Client: The target is a bacterial beta-hydroxyacyl-ACP dehydratase, with this sequence: MTQAIPHRPPFLFVDRIAEQGEGRIVTERTFRPDEAFFAGHYPGSPLTPGVLLCEACFQTGAILLMAQRAQNDNEGADGGGAAPNRSPAVAARSVPMLTRIQDAKFRNSVLPGETCRLEVTLDEKMGNAYLMTGKVTSGARKVLTVQFIVALIEPGKA

The starting minibinder is: SKEFSMTSESIIEILIKNGFSKEEAEIRLEVFFAVDSLGPERAVEFFKEEGKPELAKTPEEAAKYYLQVKEALLKEEYEKLNN

Folding the sequences together gives this model.
């Protein structure tokens, strides 16, 4: 299970992290022929729904933000000493929340059995909001480019 | 290959095409993002914390709004790719 985000099967659309660096992450997802959404999309002509390709990008972006935040909080420049005994990550359990789709352009379809590569980059930080670009490819084919905004939201106390 | 594009604004338009008022569509999109990110129960708690309990009052209502958006988007994609 991916511990960086709350999504779980069958709503988890990330199989593995292939690459990860500063402000950039690449994940992979194989859309298996037996997945339930192919039965209704579309009978006789199965295609991966575009909204699910976007969802895979959103989840990939959320993983990047949570990993980047955990790295900043836990490794602290001071070596984790006494002063930050309660790290901000523990005290402020923020969650990534999609707040806007600025642009999503679908260029090619994804057939059952294809493995997509999803590259997400952080373009800009605007307070607690992060502008991100996702690019999805299947082999040499460009499938989707999506620009979206994810905010790190601190759950309030009831 | 056919091209299909989407923005938050075009999602609102798609929802209106599917019978929602503009206000109803805006509510559904906001709930859609929250449910997509947090799940329906935590989305409702979040709306209360943000002073917006009217967006969705129960997890069942939040999940319903999420599905309405998802179904409208799937329908729109089908129409664009097959017309």
């Amino acid at each position: 299970m991916t511990q960086a985000i709350p999504h779980r099967p069958p709503f988890l659309f990330v199989d593995r992290i292939a690459e990860q660096g500063e402000g950039r992450i690449v994940t992979e997802r194989t859309f298996r022929p037996d997945e339930a959404f192919f039965a209704g999309h579309y009978p006789g002509s199965p295609l991966t729904p575009g909204v699910l390709l976007c969802e895979a990008c959103f989840q990939t972006g959320a993983i990047l933000l949570m990993a980047q935040r955990a790295q900043n909080d836990n490794e602290g420049a001071d070596g984790g000493g006494a002063a930050p005994n309660r790290s901000p990550a523990v005290a402020a359990r923020s969650v990534p929340m999609l707040t806007r789709i600025q642009d999503a352009k679908f260029r090619n379809s994804v057939l059952p059995g294809e493995t997509c590569r999803l590259e997400v980059t952080l373009d800009e930080k605007m307070g607690n909001a992060y502008l991100m670009t996702g690019k999805v490819t299947s082999g040499a084919r460009k499938v989707l480019t999506v620009q979206f905004i994810v905010a790190l939201i601190e759950p309030g106390k009831a | 290959s056919k091209e299909f594009s989407m923005t938050s604004e075009s999602i609102i338009e798609i929802l209106i095409k599917n019978g929602f008022s503009k206000e109803e569509a805006e509510i559904r999109l906001e709930v859609f993002f929250a449910v997509d990110s947090l799940g329906p129960e935590r989305a409702v708690e979040f709306f209360k914390e943000e002073g917006k309990p009217e967006l969705a009052k129960t997890p069942e209502e939040a999940a319903k709004y999420y599905l309405q958006v998802k179904e409208a988007l799937l329908k729109e994609e089908y129409e664009k790719l097959n017309n």

Consultant: All structures and binding effects here are model predictions, not experimental findings.

Client: The first round changes the binder's lysine 70 to histidine. What happens to binding?

Consultant: Predicted binding decreases. Lys70, in the fourth helix, only grazes the target's Phe11 and Leu52, while histidine rests against Val51. That added contact doesn't explain the decline. The starting design remains the incumbent, the best so far and the basis for the next substitution.

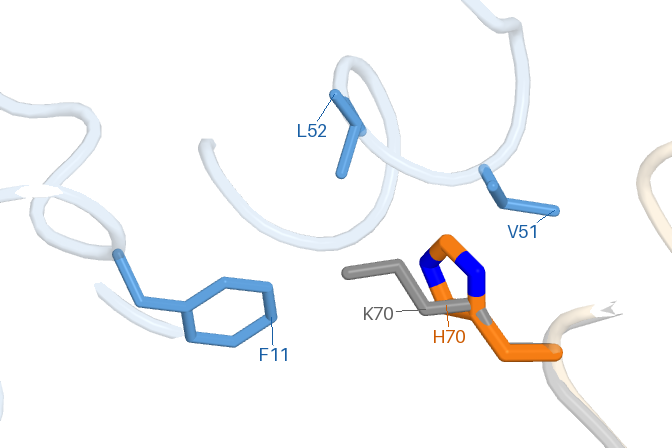
Lysine 70 to histidine, with the old side chain gray, the new one orange, and the target's Phe11, Val51 and Leu52 blue. Each close-up shows one of several predicted models, with close polar atoms joined by dashes; the text goes by what most predictions agree on, which may be fewer bonds.

Client: Suppose glutamate 3 to aspartate were present. Would this be a poorer binder?

Consultant: Yes, a far poorer one in the predictions. Glu3 lies in the opening loop, just brushing the target's Phe106 and Arg107. Aspartate keeps the charge on a shorter side chain, yet the variant has no reliable bound arrangement. Such light contacts don't account for so large a loss.

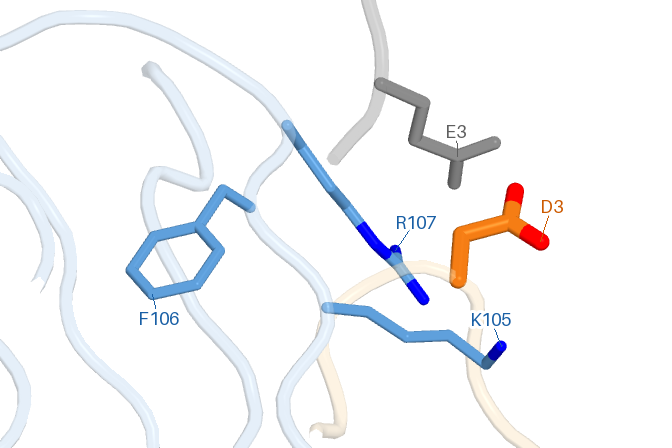
Glutamate 3 to aspartate, overlaid on the incumbent's pose beside the target's Lys105, Phe106 and Arg107.

Client: Suppose glutamate 77 to methionine were introduced. What would happen to binding?

Consultant: It would be expected to weaken greatly. Glu77, in the fourth helix, touches the target's Pro49 and hydrogen-bonds to the Gly50 backbone. Methionine contacts Gly50, Val51 and Phe106 but loses that bond, which suggests that nonpolar contact cannot replace this polar anchor.

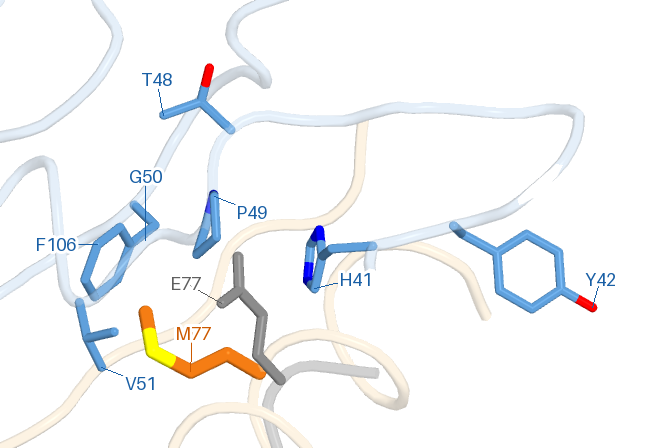
Glutamate 77 to methionine, near the target's Pro49, Gly50, Val51 and Phe106.

Client: This round introduces tyrosine 78 to valine. What happens to binding?

Consultant: Predicted binding drops sharply. Tyr78, also in the fourth helix, lies against the target's Tyr42 and hydrogen-bonds to it through its own backbone. The variant cannot be placed with confidence. Valine may be too short to replace the ring, and it generally suits helices less well.

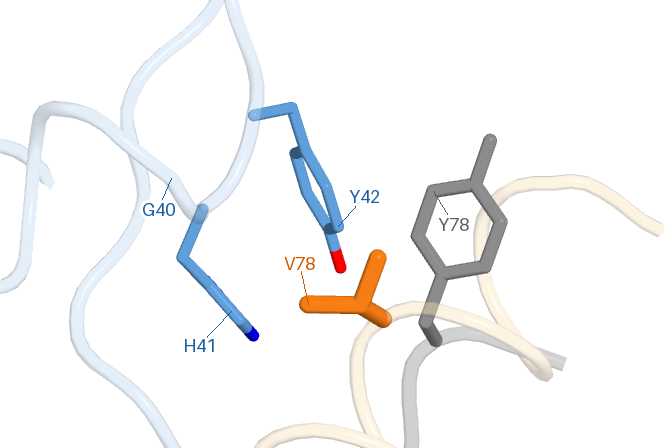
Tyrosine 78 to valine, near the target's Gly40, His41 and Tyr42.

Client: With methionine 6 to histidine, would the design bind more poorly?

Consultant: Yes, it is predicted to. Met6, in the opening loop, pairs its backbone with the target's Ala104 and lays its side chain against Ala104 and Phe106. Histidine keeps the backbone hydrogen bond but loses the packing, probably because its polar ring suits this nonpolar patch poorly.

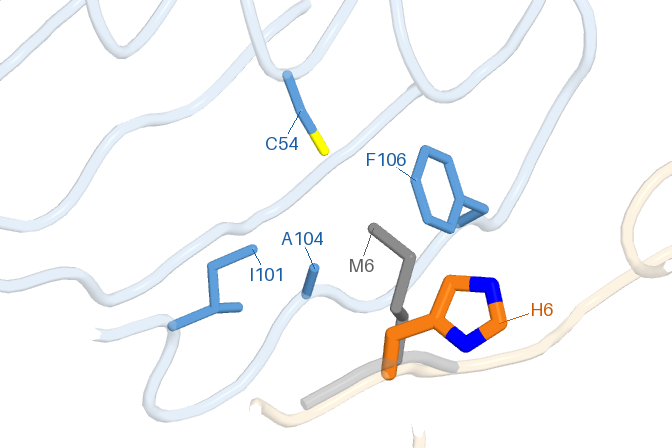
Methionine 6 to histidine, near the target's Cys54, Ile101, Ala104 and Phe106.

Client: Suppose we changed aspartate 36 to arginine. How would binding respond?

Consultant: It would likely weaken severely, by the predictions. Asp36, in the second helix, makes a backbone hydrogen bond to the target's His7 but sits near the like-charged Glu55. Reversing the charge sounds attractive, yet no dependable pose emerges. Arginine may simply be too bulky for the space.

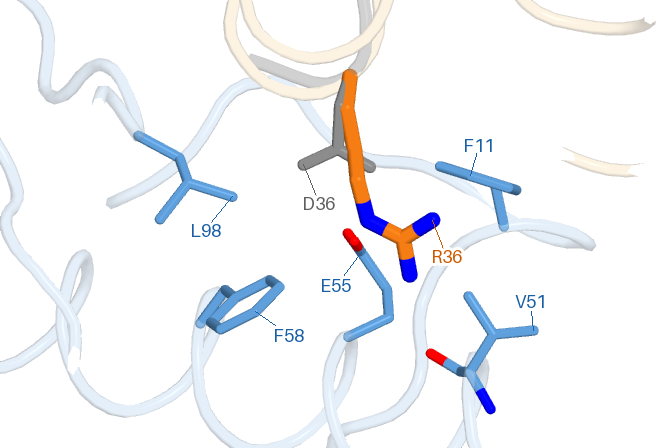
Aspartate 36 to arginine, overlaid on the incumbent's pose beside the target's Glu55, Phe58 and Leu98.

Client: Next comes leucine 38 to lysine. What happens to binding?

Consultant: Computed binding falls steeply. Leu38, at the end of the second helix, leans on the target's Val95. Where the lysine variant would sit is uncertain, but bringing a charge to a hydrophobic contact is plausibly costly, since the charge must give up surrounding water.

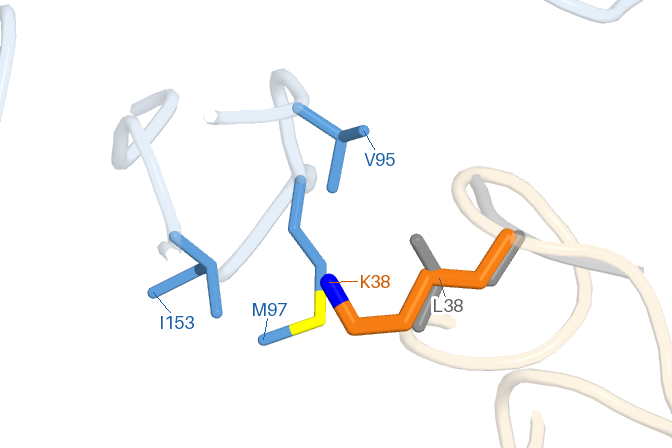
Leucine 38 to lysine, overlaid on the incumbent's pose beside the target's Val95, Met97 and Ile153.

Client: Suppose methionine 6 to phenylalanine were present. Would this be a poorer binder?

Consultant: No, a better one in the predictions. Phenylalanine keeps the backbone bond to the target's Ala104 and the contacts with Ala104 and Phe106, and also reaches Cys54 and Ile101. Elsewhere, binder Phe46 gains contact with target Pro155. Given histidine's result, the patch seems to reward hydrophobic bulk rather than just any ring. This variant becomes the incumbent.

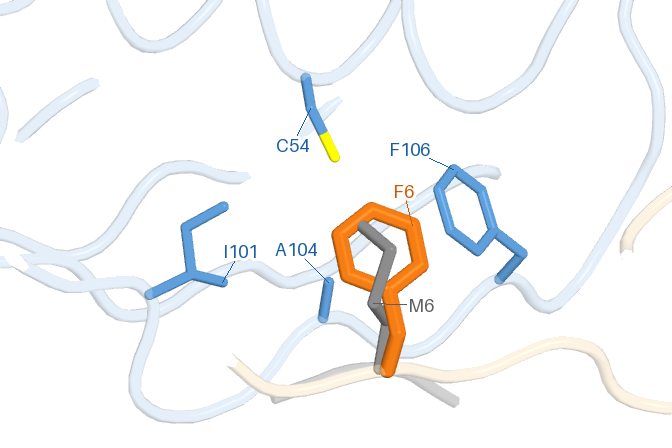
Methionine 6 to phenylalanine, near the target's Cys54, Ile101, Ala104 and Phe106.

Client: Suppose aspartate 36 to valine were added. What would happen to binding?

Consultant: It would be expected to improve. Valine removes the negative charge beside the target's Glu55 and settles against Glu55 and Phe58. Unlike arginine, it is compact and neutral, which probably suits this spot. Binder Ala34, Phe46 and Glu49 gain contacts with target Met97, Val95 and Pro155 respectively, while binder Leu74 loses target Val51. The incumbent now carries both Phe6 and Val36.

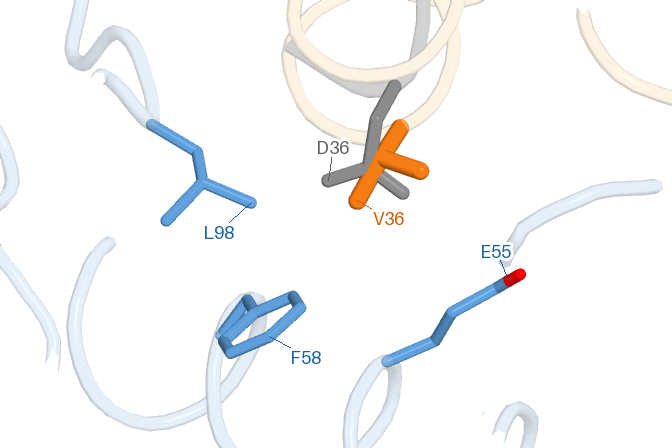
Aspartate 36 to valine, near the target's Glu55, Phe58 and Leu98.

Client: This round introduces glycine 39 to phenylalanine. What happens to binding?

Consultant: Predicted binding decreases greatly. Gly39 links the second and third helices and only skims the target's Phe11. The variant has no trustworthy pose, so the cause is uncertain. The turn may need glycine's backbone freedom, or lack room for a ring.

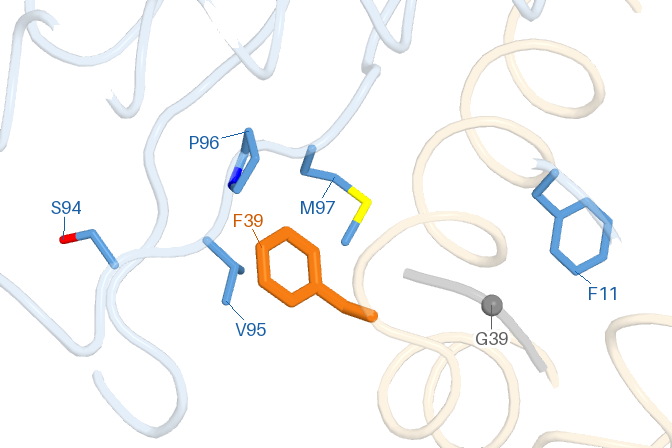
Glycine 39 to phenylalanine, overlaid on the incumbent's pose beside the target's Phe11, Val95, Pro96 and Met97.

Client: Would serine 37 to lysine make this a poorer binder?

Consultant: Yes, a poorer one as modelled. Ser37, in the second helix, touches the target's Met97 and hydrogen-bonds to the Leu98 backbone. Lysine trades both for contact with Pro96. Salt bridges appear from binder Glu41 to target Arg8 and from binder Lys70 to target Glu55, but apparently don't make up for the small hydroxyl's fit.

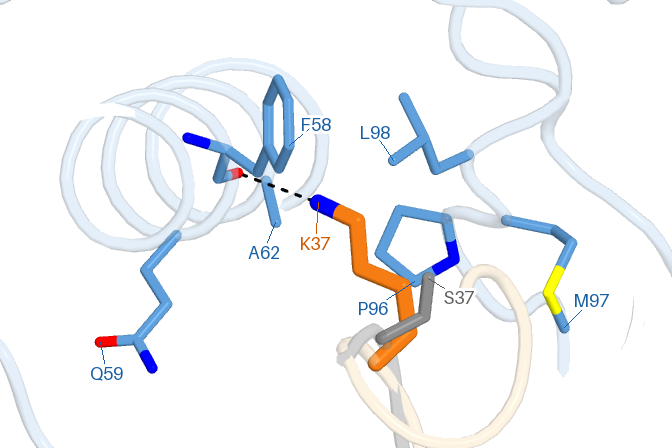
Serine 37 to lysine, near the target's Pro96, Met97 and Leu98.

Client: Suppose phenylalanine 4 to arginine were introduced. How would binding respond?

Consultant: It would be expected to weaken. At this loop position, both residues pair backbones with the target's Phe106 and rest against it, so the contacts alone don't explain the difference. An aromatic ring may be a better neighbor for Phe106 than a flexible, charged chain.

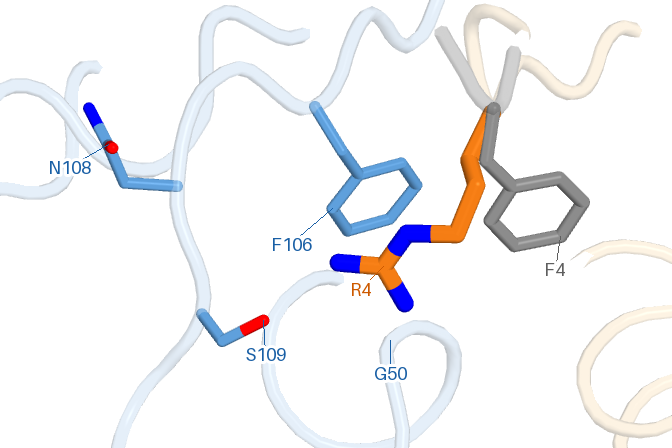
Phenylalanine 4 to arginine, near the target's Gly50, Phe106, Asn108 and Ser109.

Client: Next is serine 8 to isoleucine. What happens to binding?

Consultant: Modelled binding falls sharply. Ser8, at the start of the first helix, holds the backbone of the target's Ile101 through both its own backbone and its hydroxyl. Isoleucine loses both hydrogen bonds and touches Arg100 instead. Binder Lys70 gains contact with target Leu52 and a salt bridge to Glu55, but the lost bonds seem to matter more.

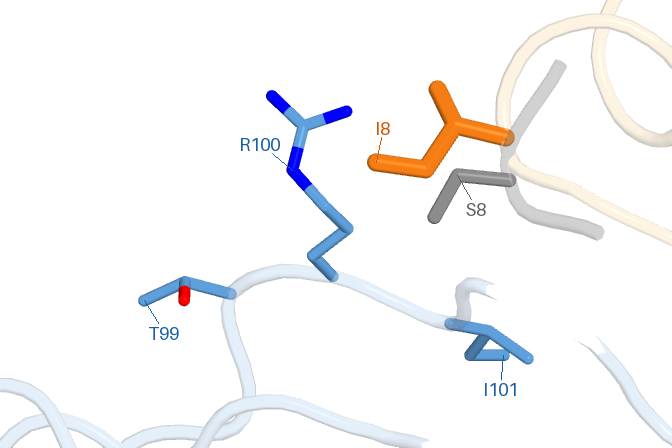
Serine 8 to isoleucine, near the target's Thr99, Arg100 and Ile101.

Client: Suppose glutamate 9 to tyrosine were present. Would the design bind more poorly?

Consultant: Yes, that is the prediction. Glu9, in the first helix, forms a salt bridge with the target's Arg100, whereas uncharged tyrosine finds no lasting partner. Losing that charge pair is the likely cause, even though binder Lys70 picks up a bridge to target Glu55.

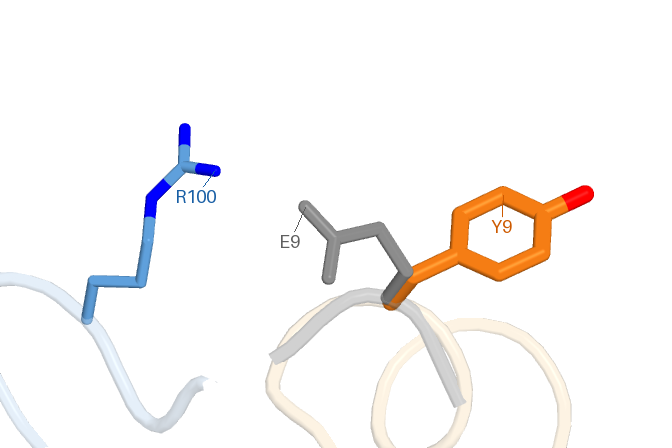
Glutamate 9 to tyrosine, near the target's Arg100.

Client: Suppose we changed threonine 7 to asparagine. What would happen to binding?

Consultant: Probably little change at all, according to the predictions. Both small polar residues lie against the target's Gln102 from the opening loop, so they appear to do the same job. The incumbent keeps Thr7.

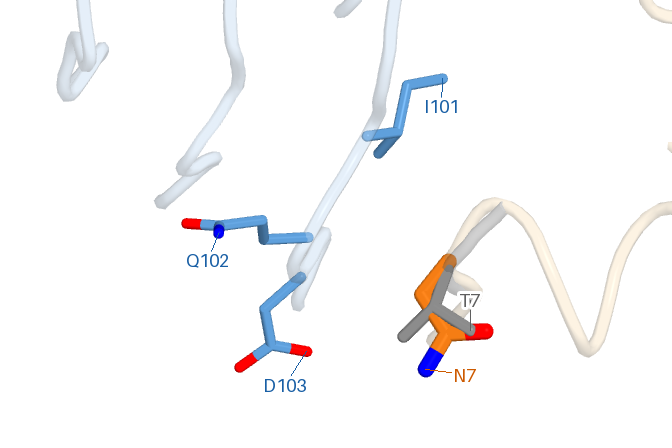
Threonine 7 to asparagine, near the target's Ile101, Gln102 and Asp103.

Client: This round introduces phenylalanine 33 to isoleucine. What happens to binding?

Consultant: Predicted binding drops a long way. From the second helix, Phe33 spans the target's Leu98, Thr99, Arg100 and Ile101, while isoleucine reaches only Leu98. Binder Ala34 and Phe46 also lose target Met97 and Val95 respectively, though binder Lys70 bridges to target Glu55. Hydrophobicity without the ring's reach seems insufficient.

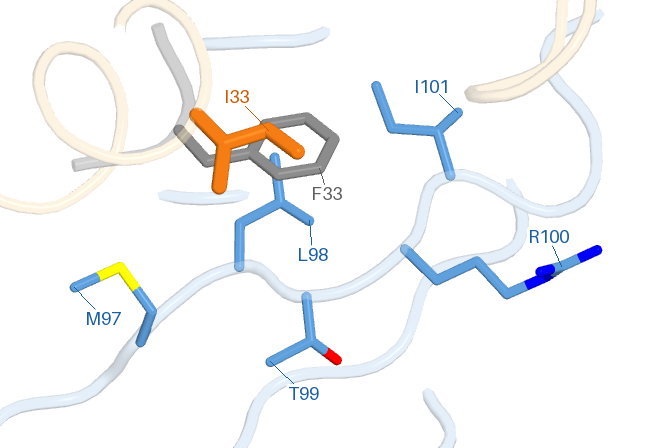
Phenylalanine 33 to isoleucine, beside the target strand from Met97 to Ile101.

Client: Would serine 8 to valine make this a poorer binder?

Consultant: Yes, a far poorer one as computed. Valine loses both bonds to the target's Ile101 and scarcely meets Thr99. The adjoining loop loosens too: binder Ser5 and Thr7 leave target Lys105 and Gln102, and binder Phe6 loses its backbone bond to Ala104. New contacts from binder Lys70 and Leu74 don't compensate. As with isoleucine, a branched nonpolar side chain seems to disrupt backbone pairing.

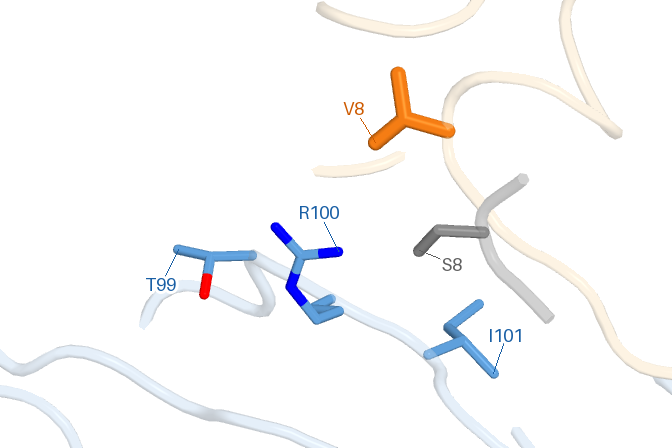
Serine 8 to valine, near the target's Thr99, Arg100 and Ile101.

Client: Suppose phenylalanine 33 to arginine were introduced. What would happen to binding?

Consultant: It would be expected to weaken, though less than with isoleucine. Arginine keeps the target's Leu98 and Thr99 but loses Arg100 and Ile101. Binder Ser37 gains a backbone bond to target His7, and binder Lys70 a bridge to target Glu55. Arginine's long chain may cover part of the surface that the ring spans.

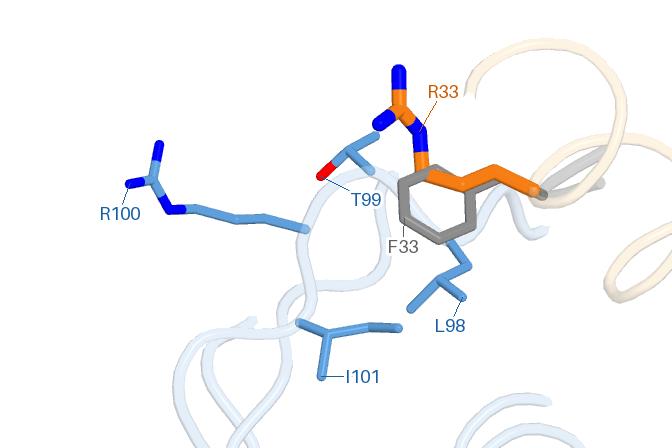
Phenylalanine 33 to arginine, near the target's Leu98, Thr99, Arg100 and Ile101.

Client: Which design is best overall?

Consultant: The incumbent, carrying methionine 6 to phenylalanine and aspartate 36 to valine. It is predicted to bind far better than the start, with a confidently modelled interface. Its sequence is: SKEFSFTSESIIEILIKNGFSKEEAEIRLEVFFAVVSLGPERAVEFFKEEGKPELAKTPEEAAKYYLQVKEALLKEEYEKLNN

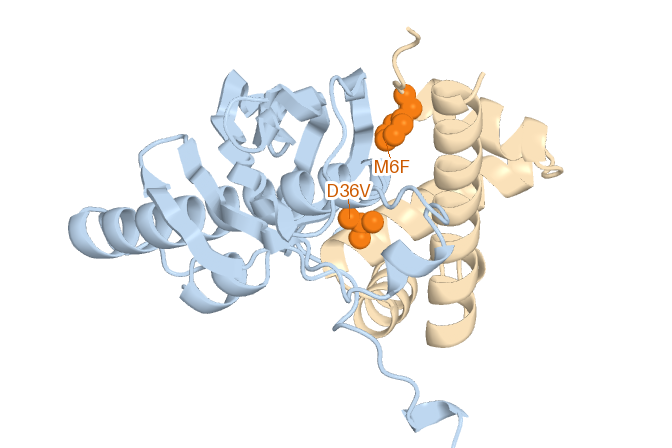
The whole final complex, with the target pale blue, the binder pale orange, and the substituted Phe6 and Val36 side chains as orange spheres.

Client: What does this target want from a binder?

Consultant: The predictions favor backbone pairing from binder Phe4, Phe6 and Ser8 to the target's Phe106, Ala104 and Ile101. Around that pairing, they favor aromatic side chains at binder positions 4, 6 and 33, a compact nonpolar one at 36, leucine at 38, glycine at 39, and tyrosine at 78 against target Tyr42.

They also favor precise polar contacts: serines at 8 and 37 and glutamate at 77 bonding to the target's backbone, and glutamate at 9 facing its Arg100. Binder position 7 tolerates asparagine, while Glu3 and Lys70 are best kept, for unclear reasons.

They argue against either a negative charge or a bulky positive one at 36, polar or charged replacements at the hydrophobic contacts, shrinking the rings at 33 and 78, and trading hydrogen bonds to the target's backbone for extra bulk.